The target is 2,4-dihydroxyhept-2-ene-1,7-dioic acid aldolase from Alphaproteobacteria. The site is a largely helical surface, bordered by loops and a strand, where aromatic and charged side chains lie close together.

Target sequence: MTLTAHVPTGHASRYLQQLCKHWGHKFETDFDAQQGRIALPMGAVRMTAAPEALTVTIEPKGDADVEQFKQVVVAHLDRFAFREGPLTFDWQ

The binder is a 115-residue nanobody with this starting sequence: QLQLVESGGGLVQAGGSMRLSCAASRNIISYVMGWHRQAPGKQRELVAKIDGDYTSDADSVKGRFTISRDNTKNTVYLQMNSLKVEDTAVYYCAAVDFEKSYFYWGQGTQVTVSS

Predicted starting complex, target first:
């Protein structure tokens, strides 16, 4: 099961790299300026950066608390985005 | 485990003001604290957050809601002014522990804005 959020922002690549660097201390990560992957205990995070949006995909493990997983990712990206205010996440 | 308990909700007329409180069971100085809301039929949205001395509010409430905290009382507040019918929602206090990568919610408090 995967969930995807489209996140309008002009700083997608910066936030992608900040998140991957932040979690790279603890977890397996692989990223460049446009693509990122993070293997968290709750499941996988994948990101794709475009000039006007960040696409965030999560794949929770079978028994993971999905709402917890979403909010952990949201809160971290929002913290990086402090200069532009809270980001909008439209989960599907 | 961090416990969060909201209070202060209720019925208010449009244009009015209301202050929500969130009592935490532990010291909150190291958490990013926030208020979220969920209106009927809509997804839960962040409306304000406080991270140390930094605060922000969502565009949907810009300039009308102010988050604050009192670390000595382990309490977070949301001052809501110029309330509109569309502000009607359940409001949730939230905390993020960035070191443990964990998110905490309260039980929520209902705010109803009547025209």
């Amino acid at each position: 099961m995967t969930l995807t959020a489209h996140v309008p922002t002009g700083h997608a690549s910066r936030y992608l790299q900040q998140l991957c660097k932040h979690w790279g201390h603890k977890f397996e990560t692989d990223f460049d300026a446009q693509q990122g992957r993070i293997a968290l205990p709750m499941g996988a995070v994948r990101m794709t950066a475009a000039p006007e949006a960040l696409t965030v995909t999560i794949e929770p493990k079978g028994d993971a608390d999905v709402e917890q997983f979403k909010q952990v990712v949201v809160a971290h990206l929002d913290r990086f985005a402090f200069r532009e205010g809270p980001l909008t996440f439209d989960w599907q | 485990q961090l416990q969060l308990v909201e209070s202060g909700g209720g019925l208010v007329q449009a244009g009015g003001s209301m202050r929500l409180s969130c009592a935490a069971s532990r010291n909150i100085i190291s958490y990013v604290m926030g208020w979220h809301r969920q209106a009927p039929g809509k997804q839960r949205e962040l409306v304000a957050k406080i991270d140390g001395d930094y605060t922000s509010d969502a565009d949907s409430v810009k300039g009308r809601f102010t988050i604050s905290r009192d670390n000595t009382k382990n309490t977070v507040y949301l001052q809501m002014n110029s309330l509109k019918v569309e502000d009607t929602a359940v409001y949730y206090c939230a905390a993020v522990d960035f070191e443990k990568s964990y998110f905490y919610w309260g039980q929520g408090t209902q705010v109803t804005v009547s025209s």

Numbering runs sequentially along each chain, without an antibody scheme. All structures and binding outcomes are computed, and none has been measured. Each design makes one or more replacements in the reference, meaning the best binder so far.

Assuming the binder acquires Val96→Leu, the complex is predicted to be much more stable. In CDR3, valine rests against target Ala75, while the longer leucine also reaches His76. Nearby, binder Phe98 leaves target Ala75 and gains His22, Phe80 and a backbone hydrogen bond to His76, suggesting a better-seated loop. This design becomes the reference.

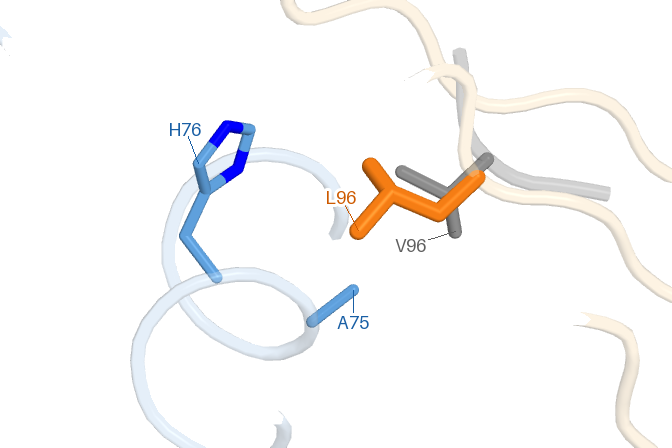
Val96→Leu beside target Ala75 and His76, with the old side chain gray, the new one orange and target residues blue. Here and below, any dashes link polar atoms that lie close in one sampled model; a bond that most other predictions lack is treated as absent in the text.

The thing to know about Phe98→Ser is that it greatly weakens the predicted interaction. The CDR3 phenylalanine lies against target His22, His76, Arg79 and Phe80. Small, polar serine probably cannot fill that space, and no reliable binding arrangement emerges. Phe98 stays.

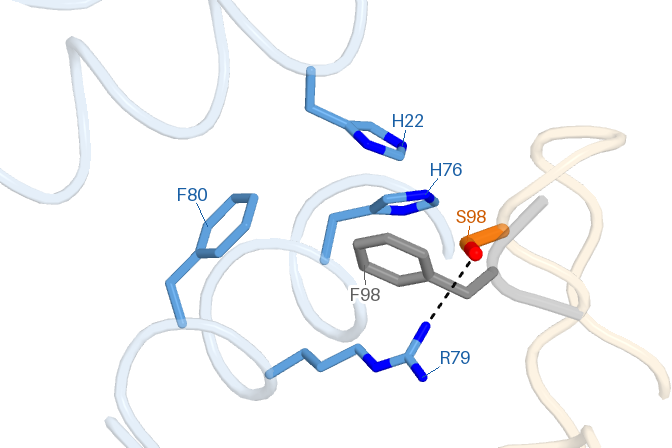
Phe98→Ser with target His22, His76, Arg79 and Phe80.

The replacement Phe98→Asn is made, and the computed outcome is a steep decline in binding. The binder again cannot be placed with confidence. An amide seems a poor substitute for a broad ring among the target's aromatic residues, and the reference stands.

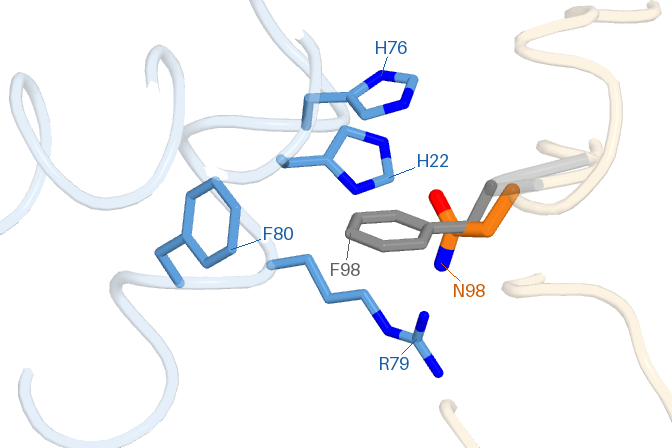
Phe98→Asn laid onto the reference pose, with target His22, His76, Arg79 and Phe80.

With Tyr54→Arg, the complex is expected to be about as stable as before. In CDR2, tyrosine leans on target Phe82 and hydrogen-bonds to its backbone. Arginine keeps only the packing, which suggests the bond adds little. Tyr54 is retained.

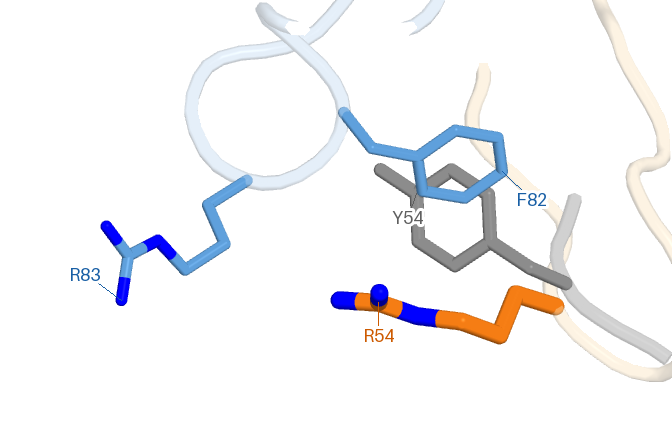
Tyr54→Arg with target Phe82 and Arg83.

Lys49→His strengthens the modelled interaction. This CDR2 lysine forms a salt bridge with target Asp78 and a hydrogen bond to its backbone, whereas histidine packs against Asp78 and Phe82. Binder Leu46 gains target Asp78 and binder Ala58 gains target Pro86, while binder Tyr54 loses its hydrogen bond. The added packing may outweigh the lost polar contacts. His49 enters the reference.

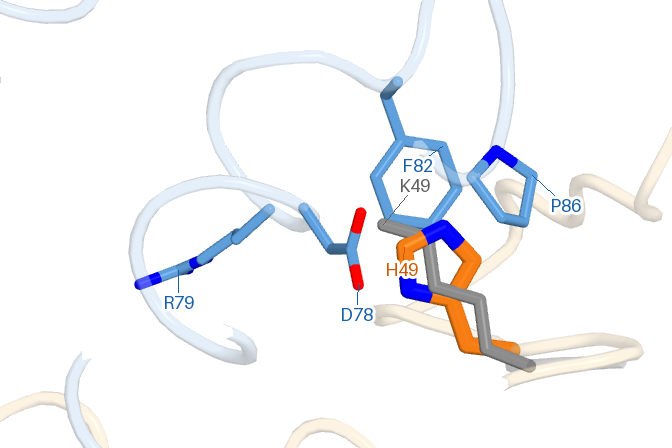
Lys49→His with target Asp78, Arg79, Phe82 and Pro86.

The next design carries Phe98→Val, and predicted binding falls sharply. Valine is hydrophobic but short, and it yields no dependable pose. Spanning target His22, His76, Arg79 and Phe80 apparently takes size as well, so the reference keeps its ring.

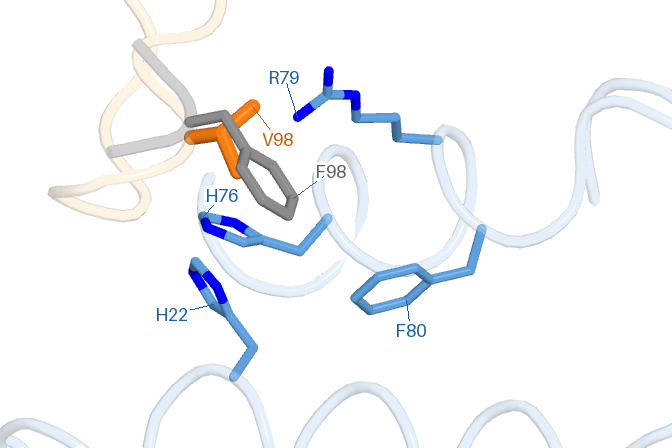
Phe98→Val overlaid on the reference pose, with target His22, His76, Arg79 and Phe80.

If the binder takes on Val32→Asp/Asp51→Tyr/Ser101→Thr, the modelled complex is far less stable. In CDR1, position 32 leaves target Arg79 and only grazes Gln71 and Ala75. In CDR2, position 51 trades its salt bridge with target Arg79 for a hydrogen bond and packing. In CDR3, position 101 loses hydrogen bonds to target Trp23 and His76 and meets Val72 instead. The whole pose shifts, and no single replacement can be blamed. None is kept.

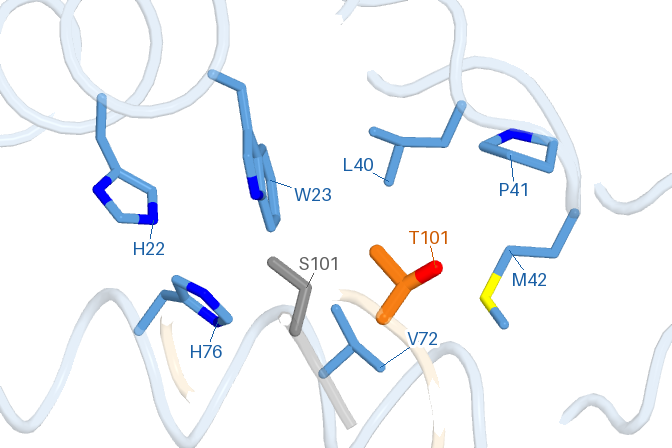
Ser101→Thr with target residues including His22, Trp23, Val72 and His76.

The main point about His49→Leu is that it severely weakens the computed interaction. Histidine sits against target Asp78 and Phe82, but leucine leaves the binder's placement uncertain. A purely nonpolar side chain may suit the acidic Asp78 less than histidine or lysine does. The reference is unchanged.

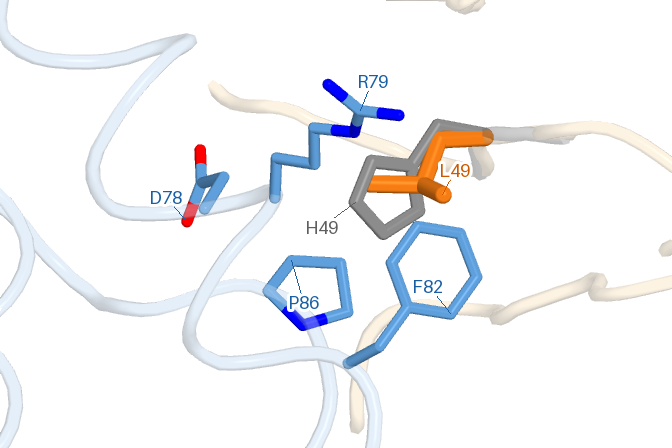
His49→Leu laid onto the reference pose, with target Asp78, Arg79, Phe82 and Pro86.

Ile50→Tyr is introduced in CDR2, and the result is a large predicted loss of binding. Isoleucine has no consistent contact with the target, and the tyrosine design has no trustworthy pose, so contacts do not explain the loss. Ile50 stays.

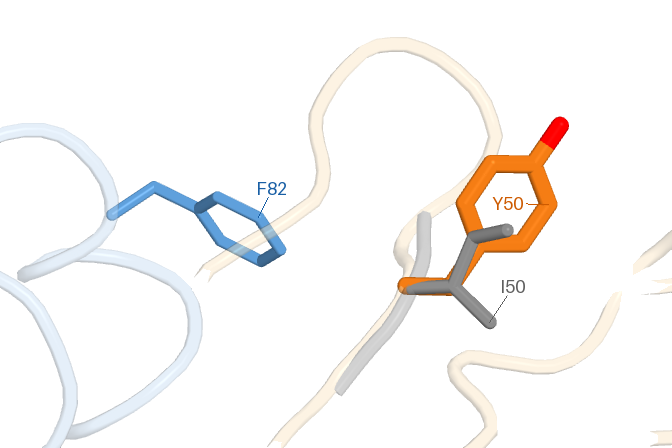
Ile50→Tyr overlaid on the reference pose, with target Phe82.

Given Ala58→Trp, the complex is expected to be much less stable. The small CDR2 alanine fits against target Pro86, whereas tryptophan loses that contact and merely brushes Asp78. The indole may be too bulky for this spot, and it is not carried forward.

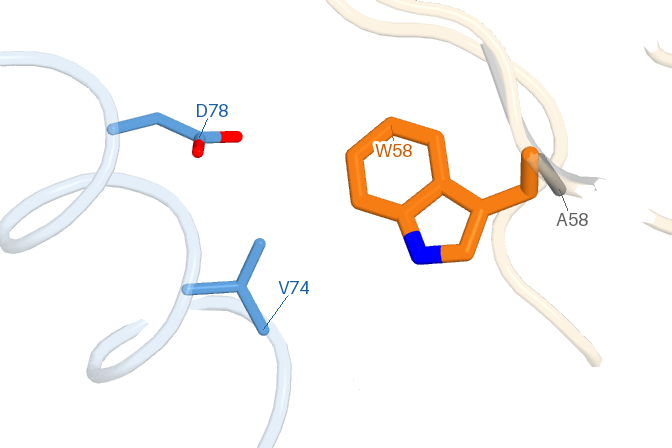
Ala58→Trp with target Val74 and Asp78, the old binder laid onto the new pose.

Together, His49→Lys/Ser101→Asp/Phe103→Leu strengthen the predicted interaction. Asp101 keeps serine's hydrogen bonds to target Trp23 and His76, adds one to His22 and forms a salt bridge with Lys26. In CDR3, Leu103 preserves the contacts with target Gln68, Gln71 and Ala75 and adds Val72. Lys49 regains its bond to the backbone of target Asp78, while the packing that came with histidine disappears. The new charge pair plausibly helps, though its share is not isolated. All three replacements enter the reference.

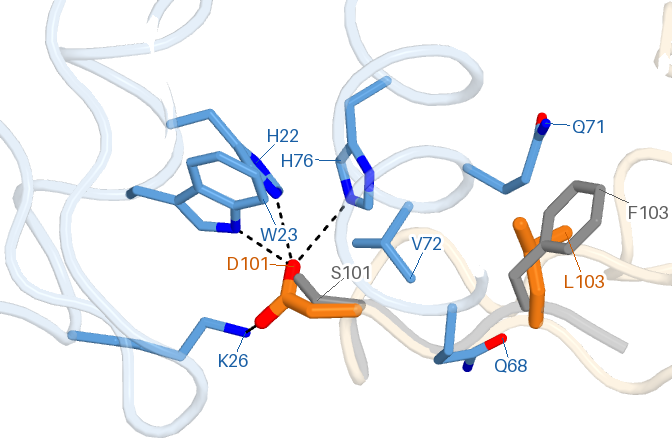
Ser101→Asp/Phe103→Leu with target residues including His22, Trp23, Lys26, Gln71 and Val72.

The binder receives Glu99→Thr/Asp101→Asn/Leu103→Tyr, and computed binding declines steeply. Target Lys26 loses both its hydrogen bond to the backbone of CDR3 position 99 and its salt bridge to position 101. Tyr103 lacks leucine's contact with target Val72, and the binder's framework residues Gln43 and Trp105 lose hydrogen bonds. Releasing Lys26 may matter, but the effects cannot be separated. The reference stands.

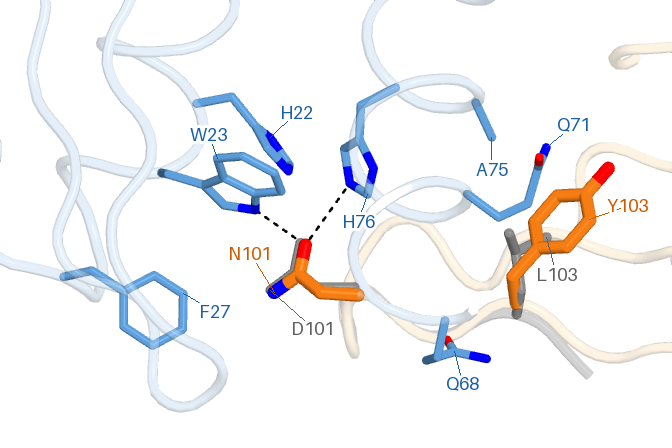
Asp101→Asn/Leu103→Tyr with target residues including Trp23, Gln68, Gln71, Ala75 and His76.

Assuming the binder acquires Phe98→Glu, the complex is predicted to be less stable. Glutamate forms a salt bridge with target Arg79 but gives up His22, His76 and Phe80. The charge pair seems to repay only part of what the ring provides, and the design is set aside.

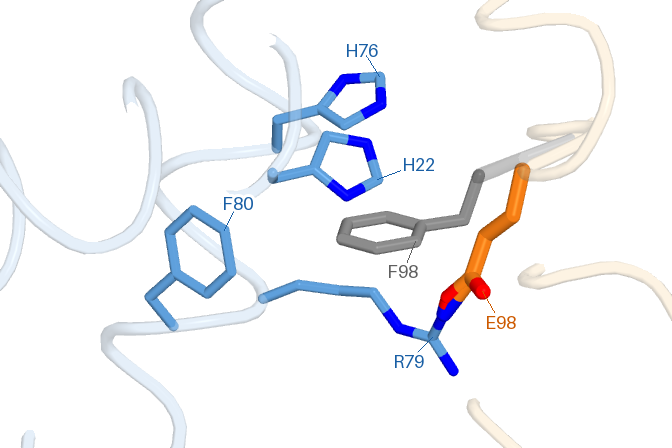
Phe98→Glu with target His22, His76, Arg79 and Phe80.

The thing to know about Phe98→Trp is that it strengthens the modelled interaction. Tryptophan covers the same target residues, His22, His76, Arg79 and Phe80, although the backbone hydrogen bonds to the histidines are lost. Its larger ring system probably fills the patch more completely. Trp98 joins the reference.

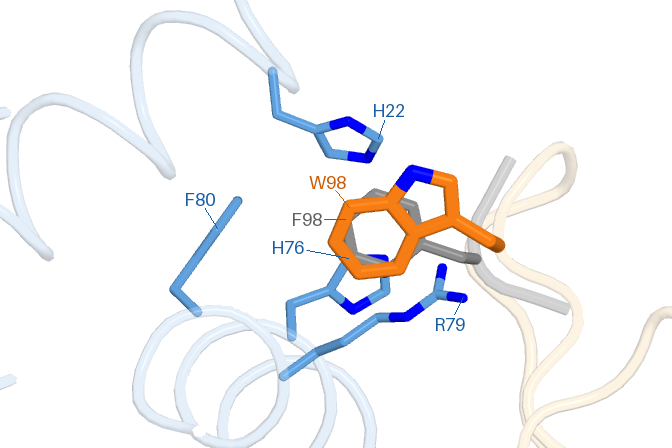
Phe98→Trp with target His22, His76, Arg79 and Phe80.

The replacement Trp98→Lys is made, and the expected outcome is far weaker binding. Of tryptophan's partners, lysine retains only target Arg79, bringing two positive charges together. Repulsion likely compounds the loss of aromatic packing. Trp98 stays.

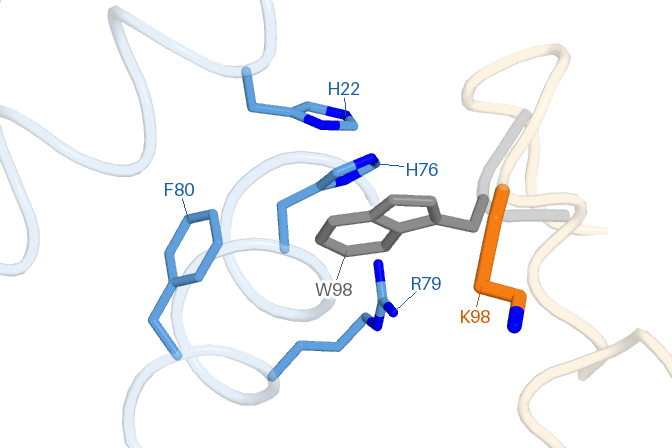
Trp98→Lys with target His22, His76, Arg79 and Phe80.

With Asp101→Tyr, the computed complex is less stable. Tyrosine spreads over target Trp23, Phe27, Leu40, Pro41 and Met42, but forfeits aspartate's hydrogen bonds and its salt bridge with target Lys26. Well-matched polar contacts appear to be worth more here than extra hydrophobic surface. Asp101 is retained.

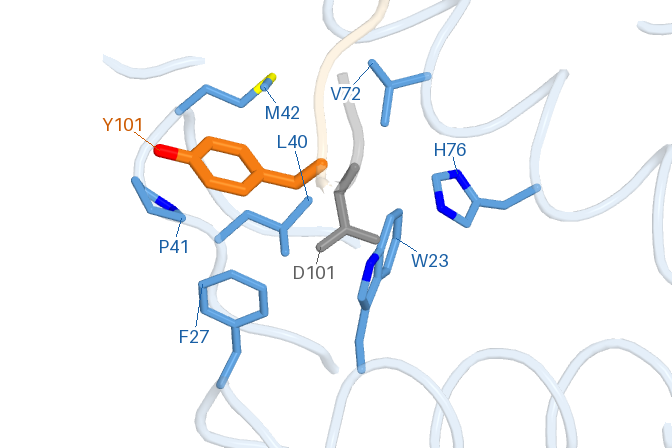
Asp101→Tyr with target residues including Trp23, Phe27, Leu40, Pro41 and Met42.

Tyr102→Asp weakens the predicted interaction. The CDR3 tyrosine rests on target Gln68, while the shorter aspartate finds no lasting partner. A salt bridge appears between binder Lys49 and target Asp78, apparently without making up the difference. Tyr102 stays.

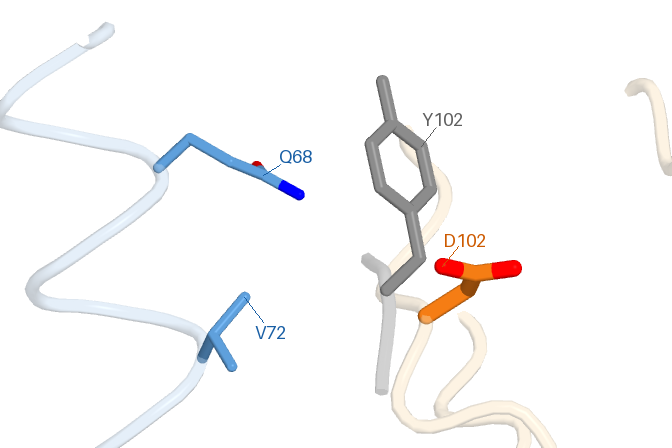
Tyr102→Asp with target Gln68 and Val72.

The best design overall differs from the start by Val96→Leu/Phe98→Trp/Ser101→Asp/Phe103→Leu. It has a confidently modelled interface and is predicted to bind far better than the starting nanobody.

Its sequence: QLQLVESGGGLVQAGGSMRLSCAASRNIISYVMGWHRQAPGKQRELVAKIDGDYTSDADSVKGRFTISRDNTKNTVYLQMNSLKVEDTAVYYCAALDWEKDYLYWGQGTQVTVSS

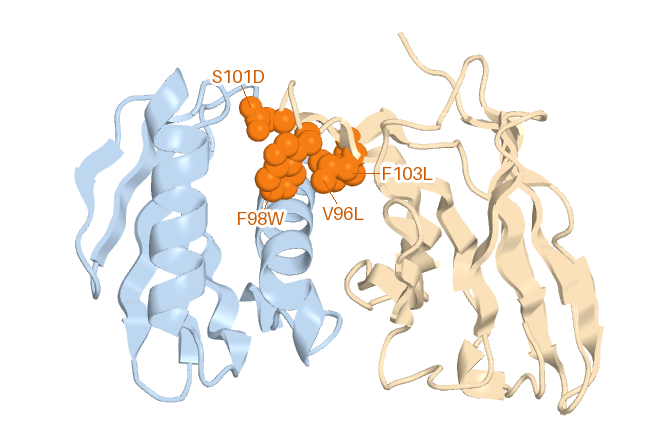
The whole final complex, with the target pale blue, the binder pale orange and side chains that differ from the start as orange spheres.

Against this target, the predictions favor an interface centred on CDR3. Binder position 98 needs a large aromatic side chain against target His22, His76, Arg79 and Phe80, with tryptophan ahead of phenylalanine. Leucine suits position 96, beside target Ala75, and tyrosine suits 102, beside target Gln68. Aspartate at 101 matches the target's cluster of His22, Trp23, Lys26 and His76. Leucine fits at 103, though it is never tested alone.

Outside CDR3, the favored designs keep binder Val32 and Asp51 against target Arg79. Position 49 takes histidine or lysine near target Asp78, with histidine ahead in the only direct comparison, and position 54 accepts tyrosine or arginine. The predictions argue against small or charged residues at 98, leucine at 49, tyrosine at 50 or 101, tryptophan at 58 and aspartate at 102.